# Notebook: a three-helix minibinder against a MarR-type domain

The target is an HTH marR-type domain-containing protein from Actinomycetes, and the sequence used here may be only one domain of it. MarR-family proteins are typically dimeric DNA-binding regulators of transcription.

Target: MHGTDAVAIVEIINAEGRGLPLRPAHLAERIGLTTGATSILLNRLEKAGHVVRTHEHRDRRVVTLRSTPGIHAAATAFYEPLSRLLGTVLGDYSAADLERTDSVVSRLRSTMHTHMSELDPPDRSPAS

The site is almost entirely helical. One part lies near the target's start, from G3 to R18, with R30, I31 and G32 close by. A second runs from A75 to G91, and a third from A95 to M116. Nonpolar residues (V7, V10, Y79, L86, L90, L98, M112) alternate with charged ones (E11, E80, R84, D102, R109), so a binder has to satisfy both kinds.

The binder is a 63-residue minibinder.

Starting binder: SKKTIARIFFHSALIFRIAAKLDPKNAELFRFPYVLFLQAARQYVKRNGLEDDEEIQEFLREF

Predicted structure:
Amino acid sequence: MHGTDAVAIVEIINAEGRGLPLRPAHLAERIGLTTGATSILLNRLEKAGHVVRTHEHRDRRVVTLRSTPGIHAAATAFYEPLSRLLGTVLGDYSAADLERTDSVVSRLRSTMHTHMSELDPPDRSPAS
Amino acid sequence: SKKTIARIFFHSALIFRIAAKLDPKNAELFRFPYVLFLQAARQYVKRNGLEDDEEIQEFLREF
Repeated sequence: MHGTDAVAIVEIINAEGRGLPLRPAHLAERIGLTTGATSILLNRLEKAGHVVRTHEHRDRRVVTLRSTPGIHAAATAFYEPLSRLLGTVLGDYSAADLERTDSVVSRLRSTMHTHMSELDPPDRSPAS
Repeated sequence: SKKTIARIFFHSALIFRIAAKLDPKNAELFRFPYVLFLQAARQYVKRNGLEDDEEIQEFLREF
């Protein structure tokens, strides 16, 4: 499984969980791939039995991406050994230490988000 | 607390997702850590019964 495949799988799972399943173009945008590279990736995931393309829209040209029942278990099994070790590491710290760590990481994340927003200005149609 | 650990995982995942957007030429370097920390958060939430927490649900909606 390619690292990009793992991200795509998780994005498809996320969208499905929100009730707003992705179309290929939305997936491409979210993972930063070209349309062609996204098509190749989707063919690979479909051949592996992780994803299916469906025609759930009135316009049958519209393709929706759905996960298969085994996709969640595969993603969980792949990440669980390391994610469990990470949880064990954090579990060794006191509540006070964890509160401080949470504060620092949260502030770093929000600082990065603000910086990104300054580099990527609002929609070019801000007349509204 | 267990919620605090979940929060640390969620923020870490968001950091790597932002890093990938900030440096598109090297985005693949950040995708694996992004997914790792997101899956760590999800698995931790499930293992510790945090699914119904409103703040946890807000995090999950960001992804």

Its helix 1 lies along the target's L86 to M116 stretch: I5 and F9 rest on L90, R7 pairs with D102, and I15 and I18 cover M112. Its helix 2 reaches V7, V10, Y79 and S83. Every structure and every outcome below comes from a structure prediction model; no assay has measured binding. "The template" means the best design so far, and a design replaces it only when predicted to be better.

## 1. L38Y + R42F + Q43L

All three mutations are in helix 2 of the binder. In the template, L38 only grazes the target's N14, R42 hydrogen-bonds to N14 and rests against it, and Q43 lies on E80 with a hydrogen bond to S83.

In the L38Y + R42F + Q43L variant, recognition of the target is predicted to be intact, no better and no worse, so the template stays. Y38 now lies against N14 and hydrogen-bonds to R18. F42 covers N14 and G17 but loses the hydrogen bond, and L43 reaches Y79 as well as E80 and S83. Gains in nonpolar contact may be offset by the lost polar ones.

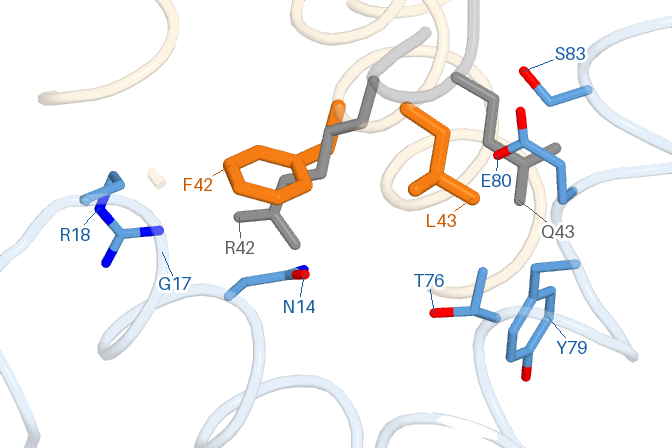
Close-up of Q43L and R42F, with old side chains in gray, new ones in orange, and target residues N14, G17, R18, T76, Y79, E80 and S83 in blue. Here and below, any dashes link polar atoms that lie close in one sampled model; the discussion ignores those that don't recur across predictions.

## 2. R7K + Q43L

R7, in helix 1, forms a salt bridge with the target's D102. Q43 is again the glutamine on E80 and S83.

R7K + Q43L is predicted to render the binder more potent at binding the target, and this design becomes the template. K7 keeps the salt bridge to D102, as expected when one positive charge replaces another. L43 swaps its hydrogen bond to S83 for contact with Y79, E80 and S83. Nearby, A40 gains a backbone hydrogen bond to S83, and R47 gains one to the backbone of S83. A nonpolar side chain beside Y79 probably suits position 43, but the pair was changed together, so the credit is shared.

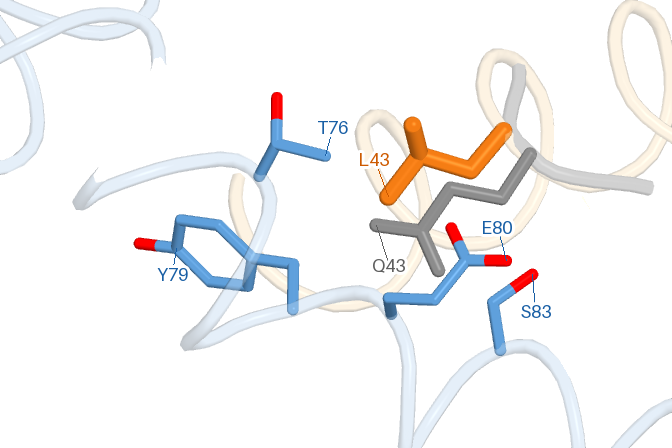
Close-up of Q43L beside target residues T76, Y79, E80 and S83.

## 3. E28R + V35T + L38P

E28, at the start of helix 2, hydrogen-bonds to the target's T4. V35 sits on V7, V10 and Y79, and L38 grazes N14.

Following E28R + V35T + L38P, the target is expected to be bound far worse than by the template, which is kept. R28 only skims I31, T35 loses Y79, and P38 has no lasting contact. Y34 also loses its hydrogen bond to E11. Proline fits poorly inside a helix, so P38 may disturb helix 2, though the other two mutations could contribute.

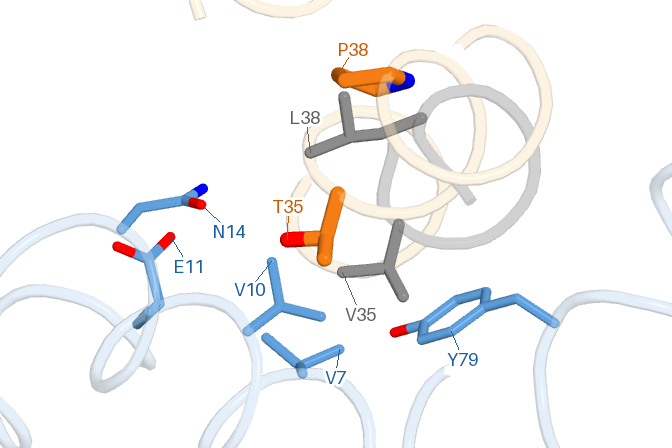
Close-up of V35T and L38P beside target residues V7, V10, E11, N14 and Y79.

## 4. Q39M + Y44F + L60K

Q39 lies against the target's V10 and Y79 and hydrogen-bonds to N14. Y44 rests on G87, with a backbone hydrogen bond to S83. L60, in helix 3, just grazes R18.

In the Q39M + Y44F + L60K variant, recognition of the target is predicted to be better, and the design becomes the template. M39 keeps V10 and Y79 but gives up N14. F44 stays on G87 without the backbone hydrogen bond, and K60 makes a backbone hydrogen bond to R18. A likely reason is that nonpolar methionine suits V10 and Y79 better than polar glutamine does; the three mutations are not separated.

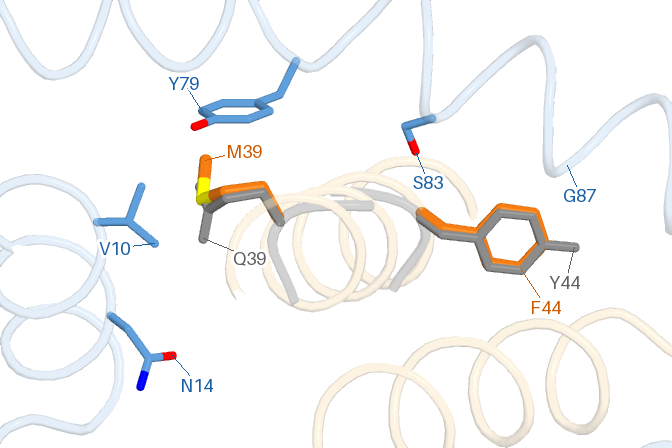
Close-up of Q39M and Y44F beside target residues V10, N14, Y79, S83 and G87.

## 5. K21R + L38Q

K21, near the end of helix 1, covers the target's M116. L38 now rests on N14.

K21R + L38Q is predicted to render the binder less potent at binding the target, so the template is unchanged. R21 keeps M116, and Q38 keeps N14 while adding a hydrogen bond to R18. Y34 loses its contact with E11. On paper the contacts look at least as good as before, so they don't explain the drop.

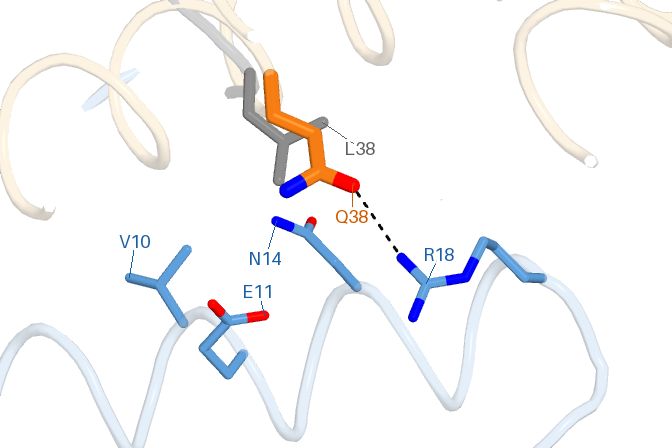
Close-up of L38Q beside target residues V10, E11, N14 and R18.

## 6. K21I + A40D + L43H

K21 is the lysine on the target's M116. A40 sits on S83 with a backbone hydrogen bond to it, and L43 lies against Y79 and E80.

Following K21I + A40D + L43H, the target is expected to be bound far worse than by the template, which stays in place. I21 still covers M116. D40 adds a hydrogen bond to S83 but also presses against L86, while H43 touches T76, Y79 and E80. The likely cost is polarity: a charged aspartate beside nonpolar L86, and histidine where leucine was.

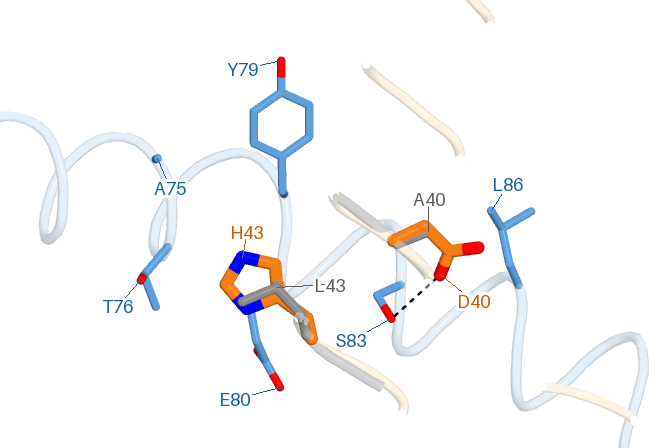
Close-up of L43H and A40D beside target residues A75, T76, Y79, E80, S83 and L86.

## 7. F32Y + L38N

F32, early in helix 2, has no lasting contact with the target in the template. L38 rests on N14.

In the F32Y + L38N variant, recognition of the target is predicted to be poorer, and the template holds. Y32 finds G3, but N38 merely brushes V10 and N14. Asparagine is smaller and more polar than leucine, which may explain the weaker contact there.

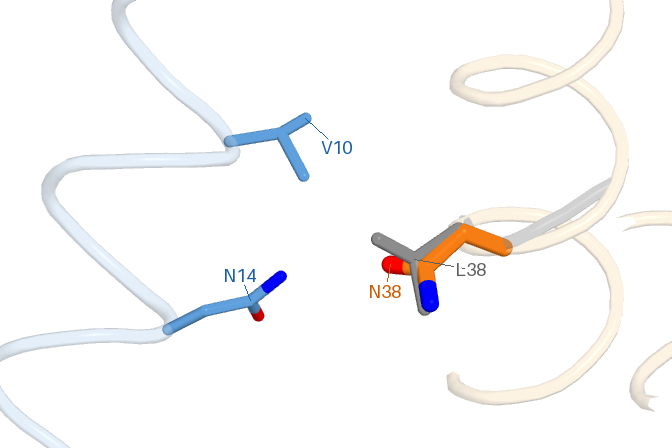
Close-up of L38N beside target residues V10 and N14.

## 8. L14W + R31Y + M39V

L14, in helix 1, lies on the target's R109. R31 rests on V7 and I31 and hydrogen-bonds to the backbone of I31. M39 covers V10 and Y79.

L14W + R31Y + M39V is predicted to render the binder less potent at binding the target, so the template is retained. W14 keeps R109. Y31 touches G3 and V7 but loses the hydrogen bond, and V39 keeps Y79 but not V10. Y34 also lets go of E11. Valine's shorter side chain probably accounts for the lost V10 contact; which mutation costs most is unclear.

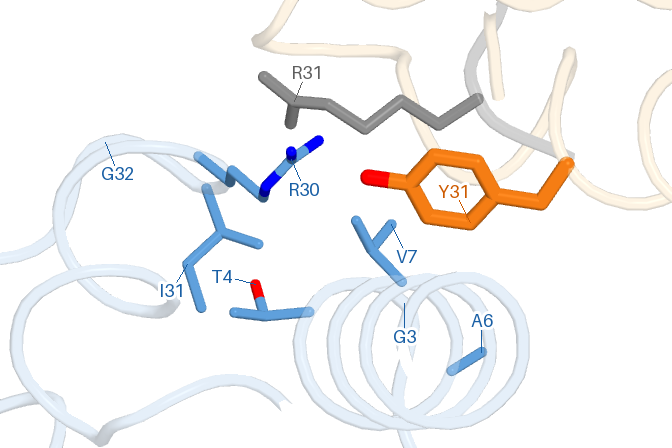
Close-up of R31Y beside target residues G3, T4, A6, V7, R30, I31 and G32.

## 9. S1M + H11N + L36A

S1 brushes the target's A95 and L98. H11, in helix 1, hydrogen-bonds to D102 and lies against V105 and S106. L36, in helix 2, covers Y79 and L82.

Following S1M + H11N + L36A, the target is expected to be bound about as well as by the template, which therefore stays. M1 grazes only L98. N11 rests on S106 and hydrogen-bonds to R109 instead of D102, and A36 skims Y79 and L82. The level result suggests that one polar contact can stand in for another at position 11.

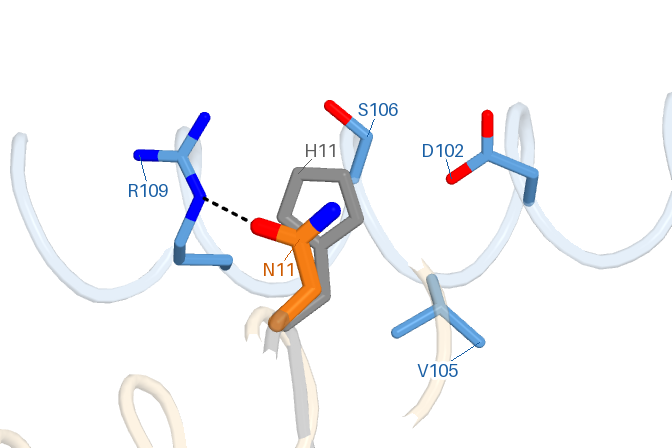
Close-up of H11N beside target residues D102, V105, S106 and R109.

## 10. L14V + I18V

Both residues are in helix 1. L14 lies on the target's R109, and I18 covers M112, H113 and M116.

In the L14V + I18V variant, recognition of the target is predicted to be poorer, and the template carries on. V14 touches R109 and now H113, while V18 keeps all three of its partners. No contact is lost at either position, so the list doesn't explain the result; the smaller side chains may simply cover less surface.

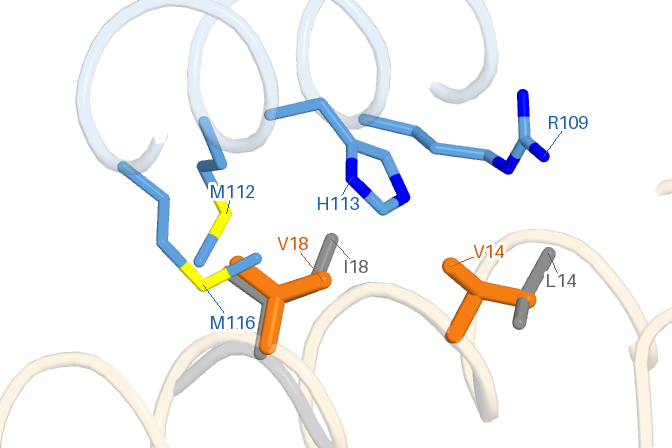
Close-up of I18V and L14V beside target residues R109, M112, H113 and M116.

## 11. L14Y + K21E + F37P

L14 lies on the target's R109, K21 covers M116, and F37, in the middle of helix 2, grazes L86.

L14Y + K21E + F37P is predicted to render the binder far less potent at binding the target, so the template remains. Y14 keeps R109 and E21 keeps M116, but P37 touches nothing for long. Even a new salt bridge from the binder's E62 to R109 doesn't rescue the design. Proline within helix 2 is the likeliest problem, though not an isolated one.

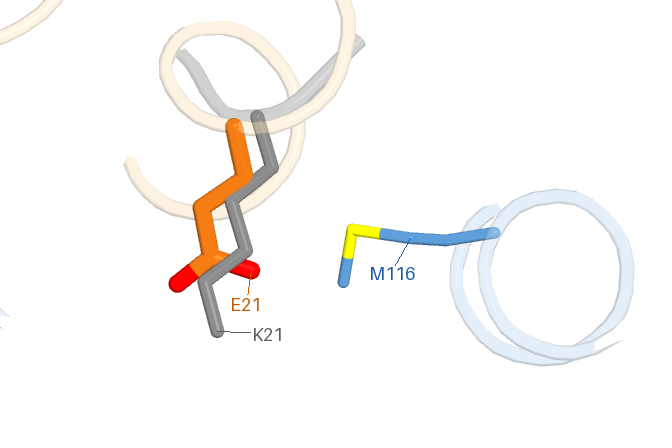
Close-up of K21E beside target residue M116.

## 12. H11S + I15L + F63P

H11 hydrogen-bonds to the target's D102 and rests on V105 and S106. I15 covers R109 and M112. F63, the last residue, makes a backbone hydrogen bond to R30.

Following H11S + I15L + F63P, the target is expected to be bound worse than by the template, which is kept. S11 holds only V105, L15 adds L108 to its partners, and P63 just brushes R30. The loss of two hydrogen bonds, to D102 and R30, is a plausible cause.

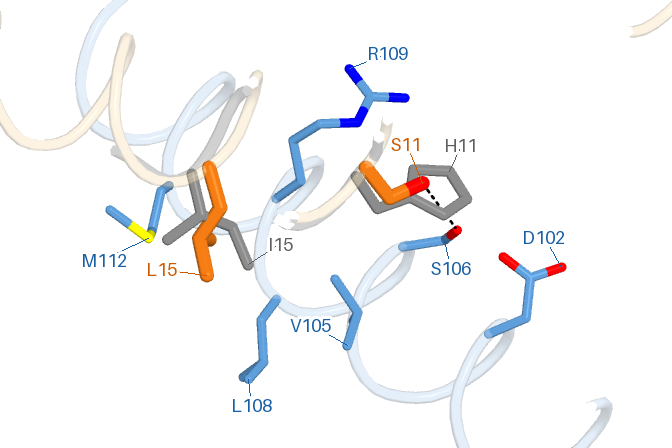
Close-up of I15L and H11S beside target residues D102, V105, S106, L108, R109 and M112.

## 13. K7V + S12G + F63W

K7 pairs with the target's D102 through a salt bridge. S12 grazes V105, and F63 makes its backbone hydrogen bond to R30.

In the K7V + S12G + F63W variant, recognition of the target is predicted to be far poorer, and the template stands. V7 merely skims D102, G12 touches nothing lasting, and W63 brushes N14, R18 and R30 without the hydrogen bond. H11 shifts its hydrogen bond from D102 to R109. Valine has no charge to offer D102, which is probably a large part of the loss.

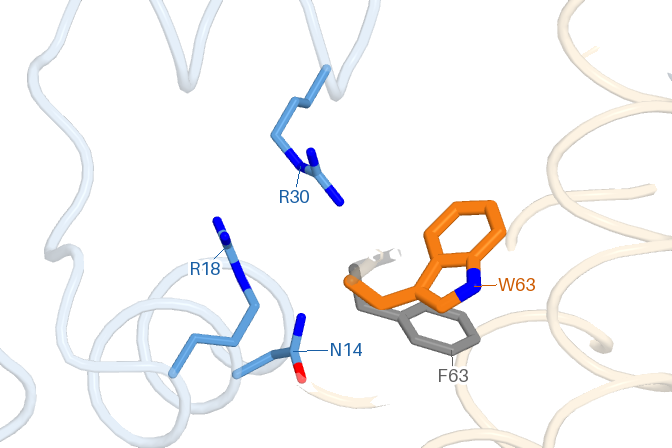
Close-up of F63W beside target residues N14, R18 and R30.

## 14. T4S + F44Y + R47K

T4, at the start of helix 1, lies on the target's L98 and E99 and hydrogen-bonds to E99. F44 rests on G87. R47 forms a salt bridge with E80 and hydrogen bonds to S83 and its backbone, although it also sits near the like charge of R84.

T4S + F44Y + R47K is predicted to render the binder less potent at binding the target, leaving the template as it was. S4 keeps only L98, Y44 keeps G87, and K47 just grazes E80 and R84. Lysine has the same charge as arginine but doesn't reproduce its polar contacts here, a likely contributor.

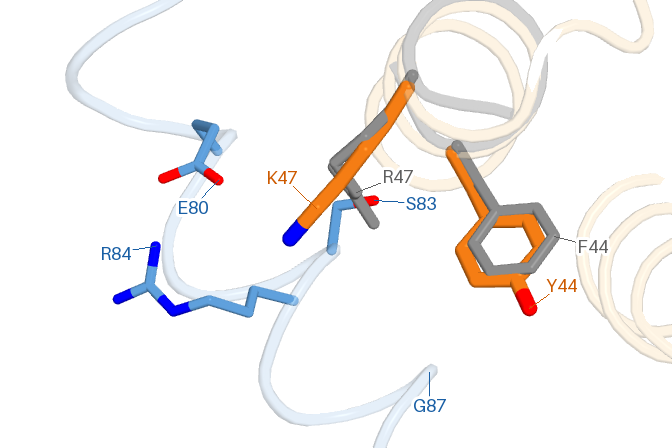
Close-up of R47K and F44Y beside target residues E80, S83, R84 and G87.

## 15. F9L + H11N + L36A

F9, in helix 1, sits on the target's L86 and L90. H11 hydrogen-bonds to D102 and touches V105 and S106, and L36 covers Y79 and L82.

Following F9L + H11N + L36A, the target is expected to be bound better than by the template, and this design takes its place. L9 keeps both leucines, N11 hydrogen-bonds to R109, and A36 only grazes Y79 and L82. T4 gains D102, and F37 gains L86. H11N and L36A also appeared together with S1M, without a gain, so F9L may help here, perhaps because a smaller nonpolar residue fits between L86 and L90. The absence of S1M could matter too.

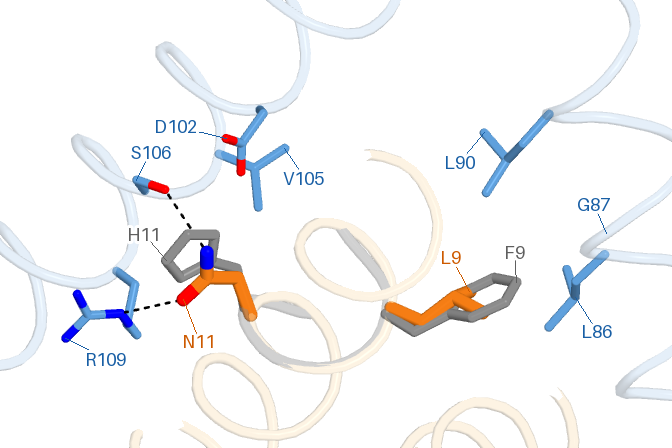
Close-up of H11N and F9L beside target residues L86, G87, L90, D102, V105, S106 and R109.

## 16. I5T + I8V + L43R

I5 sits on the target's L90 and L98, and I8 on T101 and D102, both from helix 1. L43 lies against T76, Y79, E80 and S83.

In the I5T + I8V + L43R variant, recognition of the target is predicted to be far poorer, so the template is unchanged. T5 loses L98, while V8 keeps its partners and adds L90. R43 gains a salt bridge with E80 but leaves T76 and Y79 and comes near the like charge of R84. Polar threonine among leucines and a positive charge near R84 are both plausible costs.

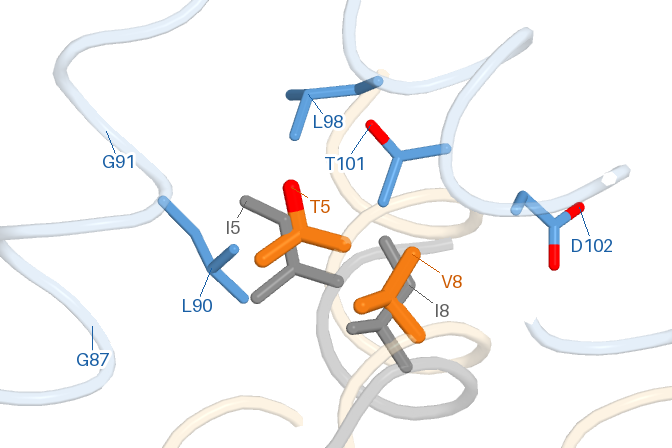
Close-up of I8V and I5T beside target residues G87, L90, G91, L98, T101 and D102.

## 17. R31F + L38F + R47M

R31 rests on the target's V7 and I31 and hydrogen-bonds to the backbone of R30 and I31. L38 lies on N14. R47 holds E80 and S83 through its salt bridge and hydrogen bonds.

R31F + L38F + R47M is predicted to render the binder less potent at binding the target, and the template persists. F31 covers G3, T4 and V7, F38 covers V10 and N14, and M47 stays against E80 and R84. The added nonpolar contact apparently doesn't repay the polar contacts lost at 31 and 47.

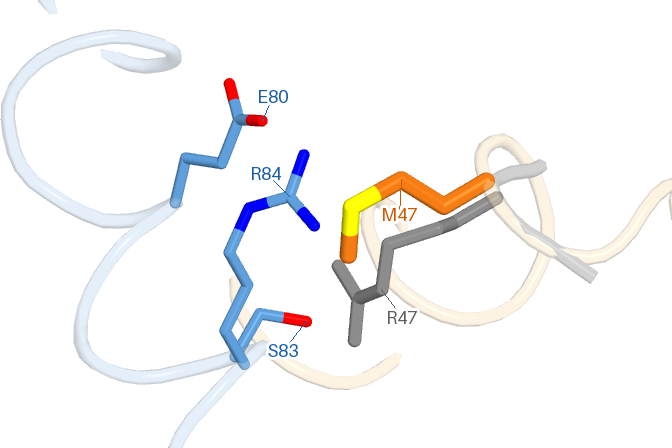
Close-up of R47M beside target residues E80, S83 and R84.

## 18. L9I + L14M + E28V

L9 sits on the target's L86 and L90, L14 on R109, and E28 hydrogen-bonds to T4.

Following L9I + L14M + E28V, the target is expected to be bound about as well as by the template, which is kept. I9 and M14 hold the same partners as before. V28 touches nothing lasting, but E62 gains a salt bridge with R109. Isoleucine and methionine are both nonpolar and close to leucine in size, which fits the level result.

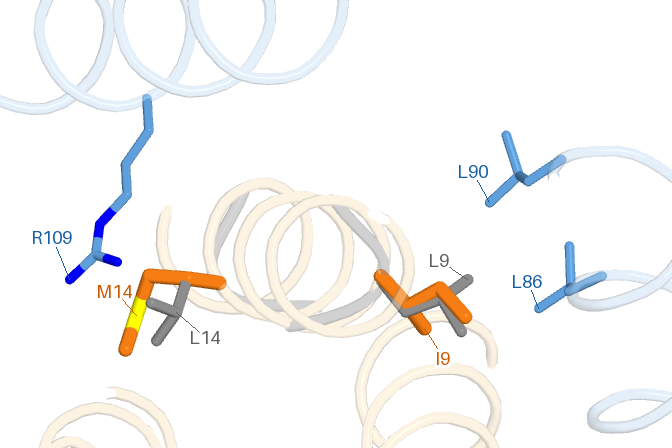
Close-up of L9I and L14M beside target residues L86, L90 and R109.

## 19. L38R + M39F

L38 rests on the target's N14, and M39 covers V10, A75 and Y79.

In the L38R + M39F variant, recognition of the target is predicted to be far poorer, and the template is not replaced. R38 leaves N14 and sits near the like charge of R18. F39 keeps its partners and adds I13. R42 loses N14, and R31 loses its hydrogen bond to the backbone of R30. Repulsion between R38 and R18 is a reasonable suspect, while the bulk of F39 may also be poorly tolerated.

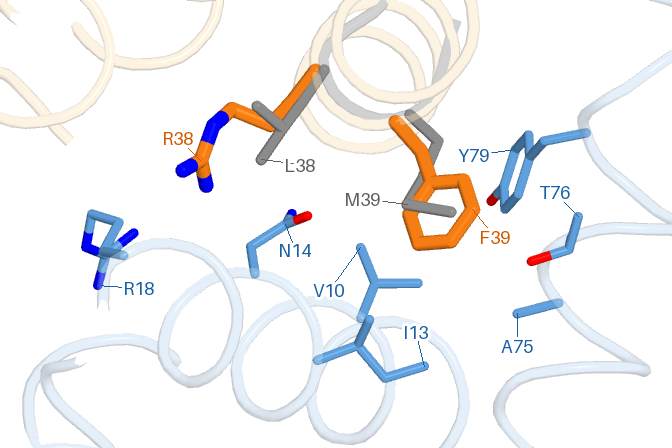
Close-up of M39F and L38R beside target residues V10, I13, N14, R18, A75, T76 and Y79.

## The best design

The best design is the one from F9L + H11N + L36A, built on the two earlier improvements. It differs from the start by R7K, F9L, H11N, L36A, Q39M, Q43L, Y44F and L60K, and it is predicted to bind far better than the start.

Final binder: SKKTIAKILFNSALIFRIAAKLDPKNAELFRFPYVAFLMAARLFVKRNGLEDDEEIQEFKREF

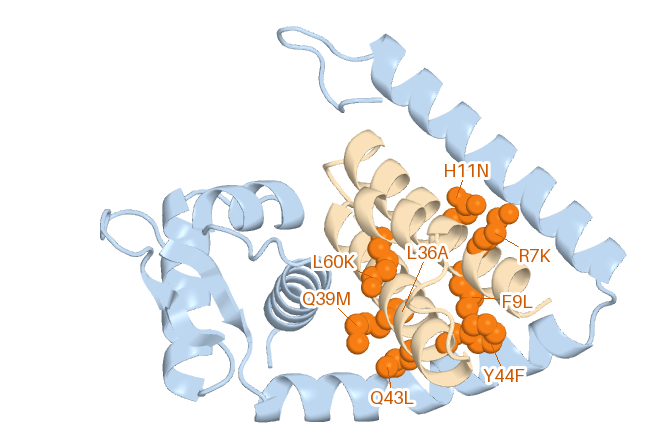
The whole final complex, with the target in pale blue, the binder in pale orange, and the side chains that differ from the start as orange spheres.

## What this target wants from a binder

The predictions favor a helix 1 that is nonpolar along the target's L86, L90 and L98, with I5 and a leucine or isoleucine at position 9. A positive charge at position 7 suits D102: arginine and lysine both pair with it, and the design with valine fares far worse. Position 11 accepts asparagine, while serine appears only in a poorer design. Position 14 seems to want leucine or methionine near R109, since the designs with valine, tyrosine or tryptophan all lose ground. K21 is best left alone on the present evidence.

In helix 2, leucine at 43 and methionine at 39 suit the surface around V10 and Y79. Histidine or arginine at 43, and valine or phenylalanine at 39, come only in poorer designs. R31 and R47 look worth keeping for their polar contacts with the R30 and I31 backbone, E80 and S83. Position 38 favors leucine: tyrosine was neutral in an earlier template, and every other replacement sits in a losing design.

The predictions advise against proline inside helix 2, a positive charge near R18 or R84 without firm compensation, and polar residues in place of nonpolar ones facing the leucines. Most mutations were made in groups, so these are leanings to test one at a time, not settled rules.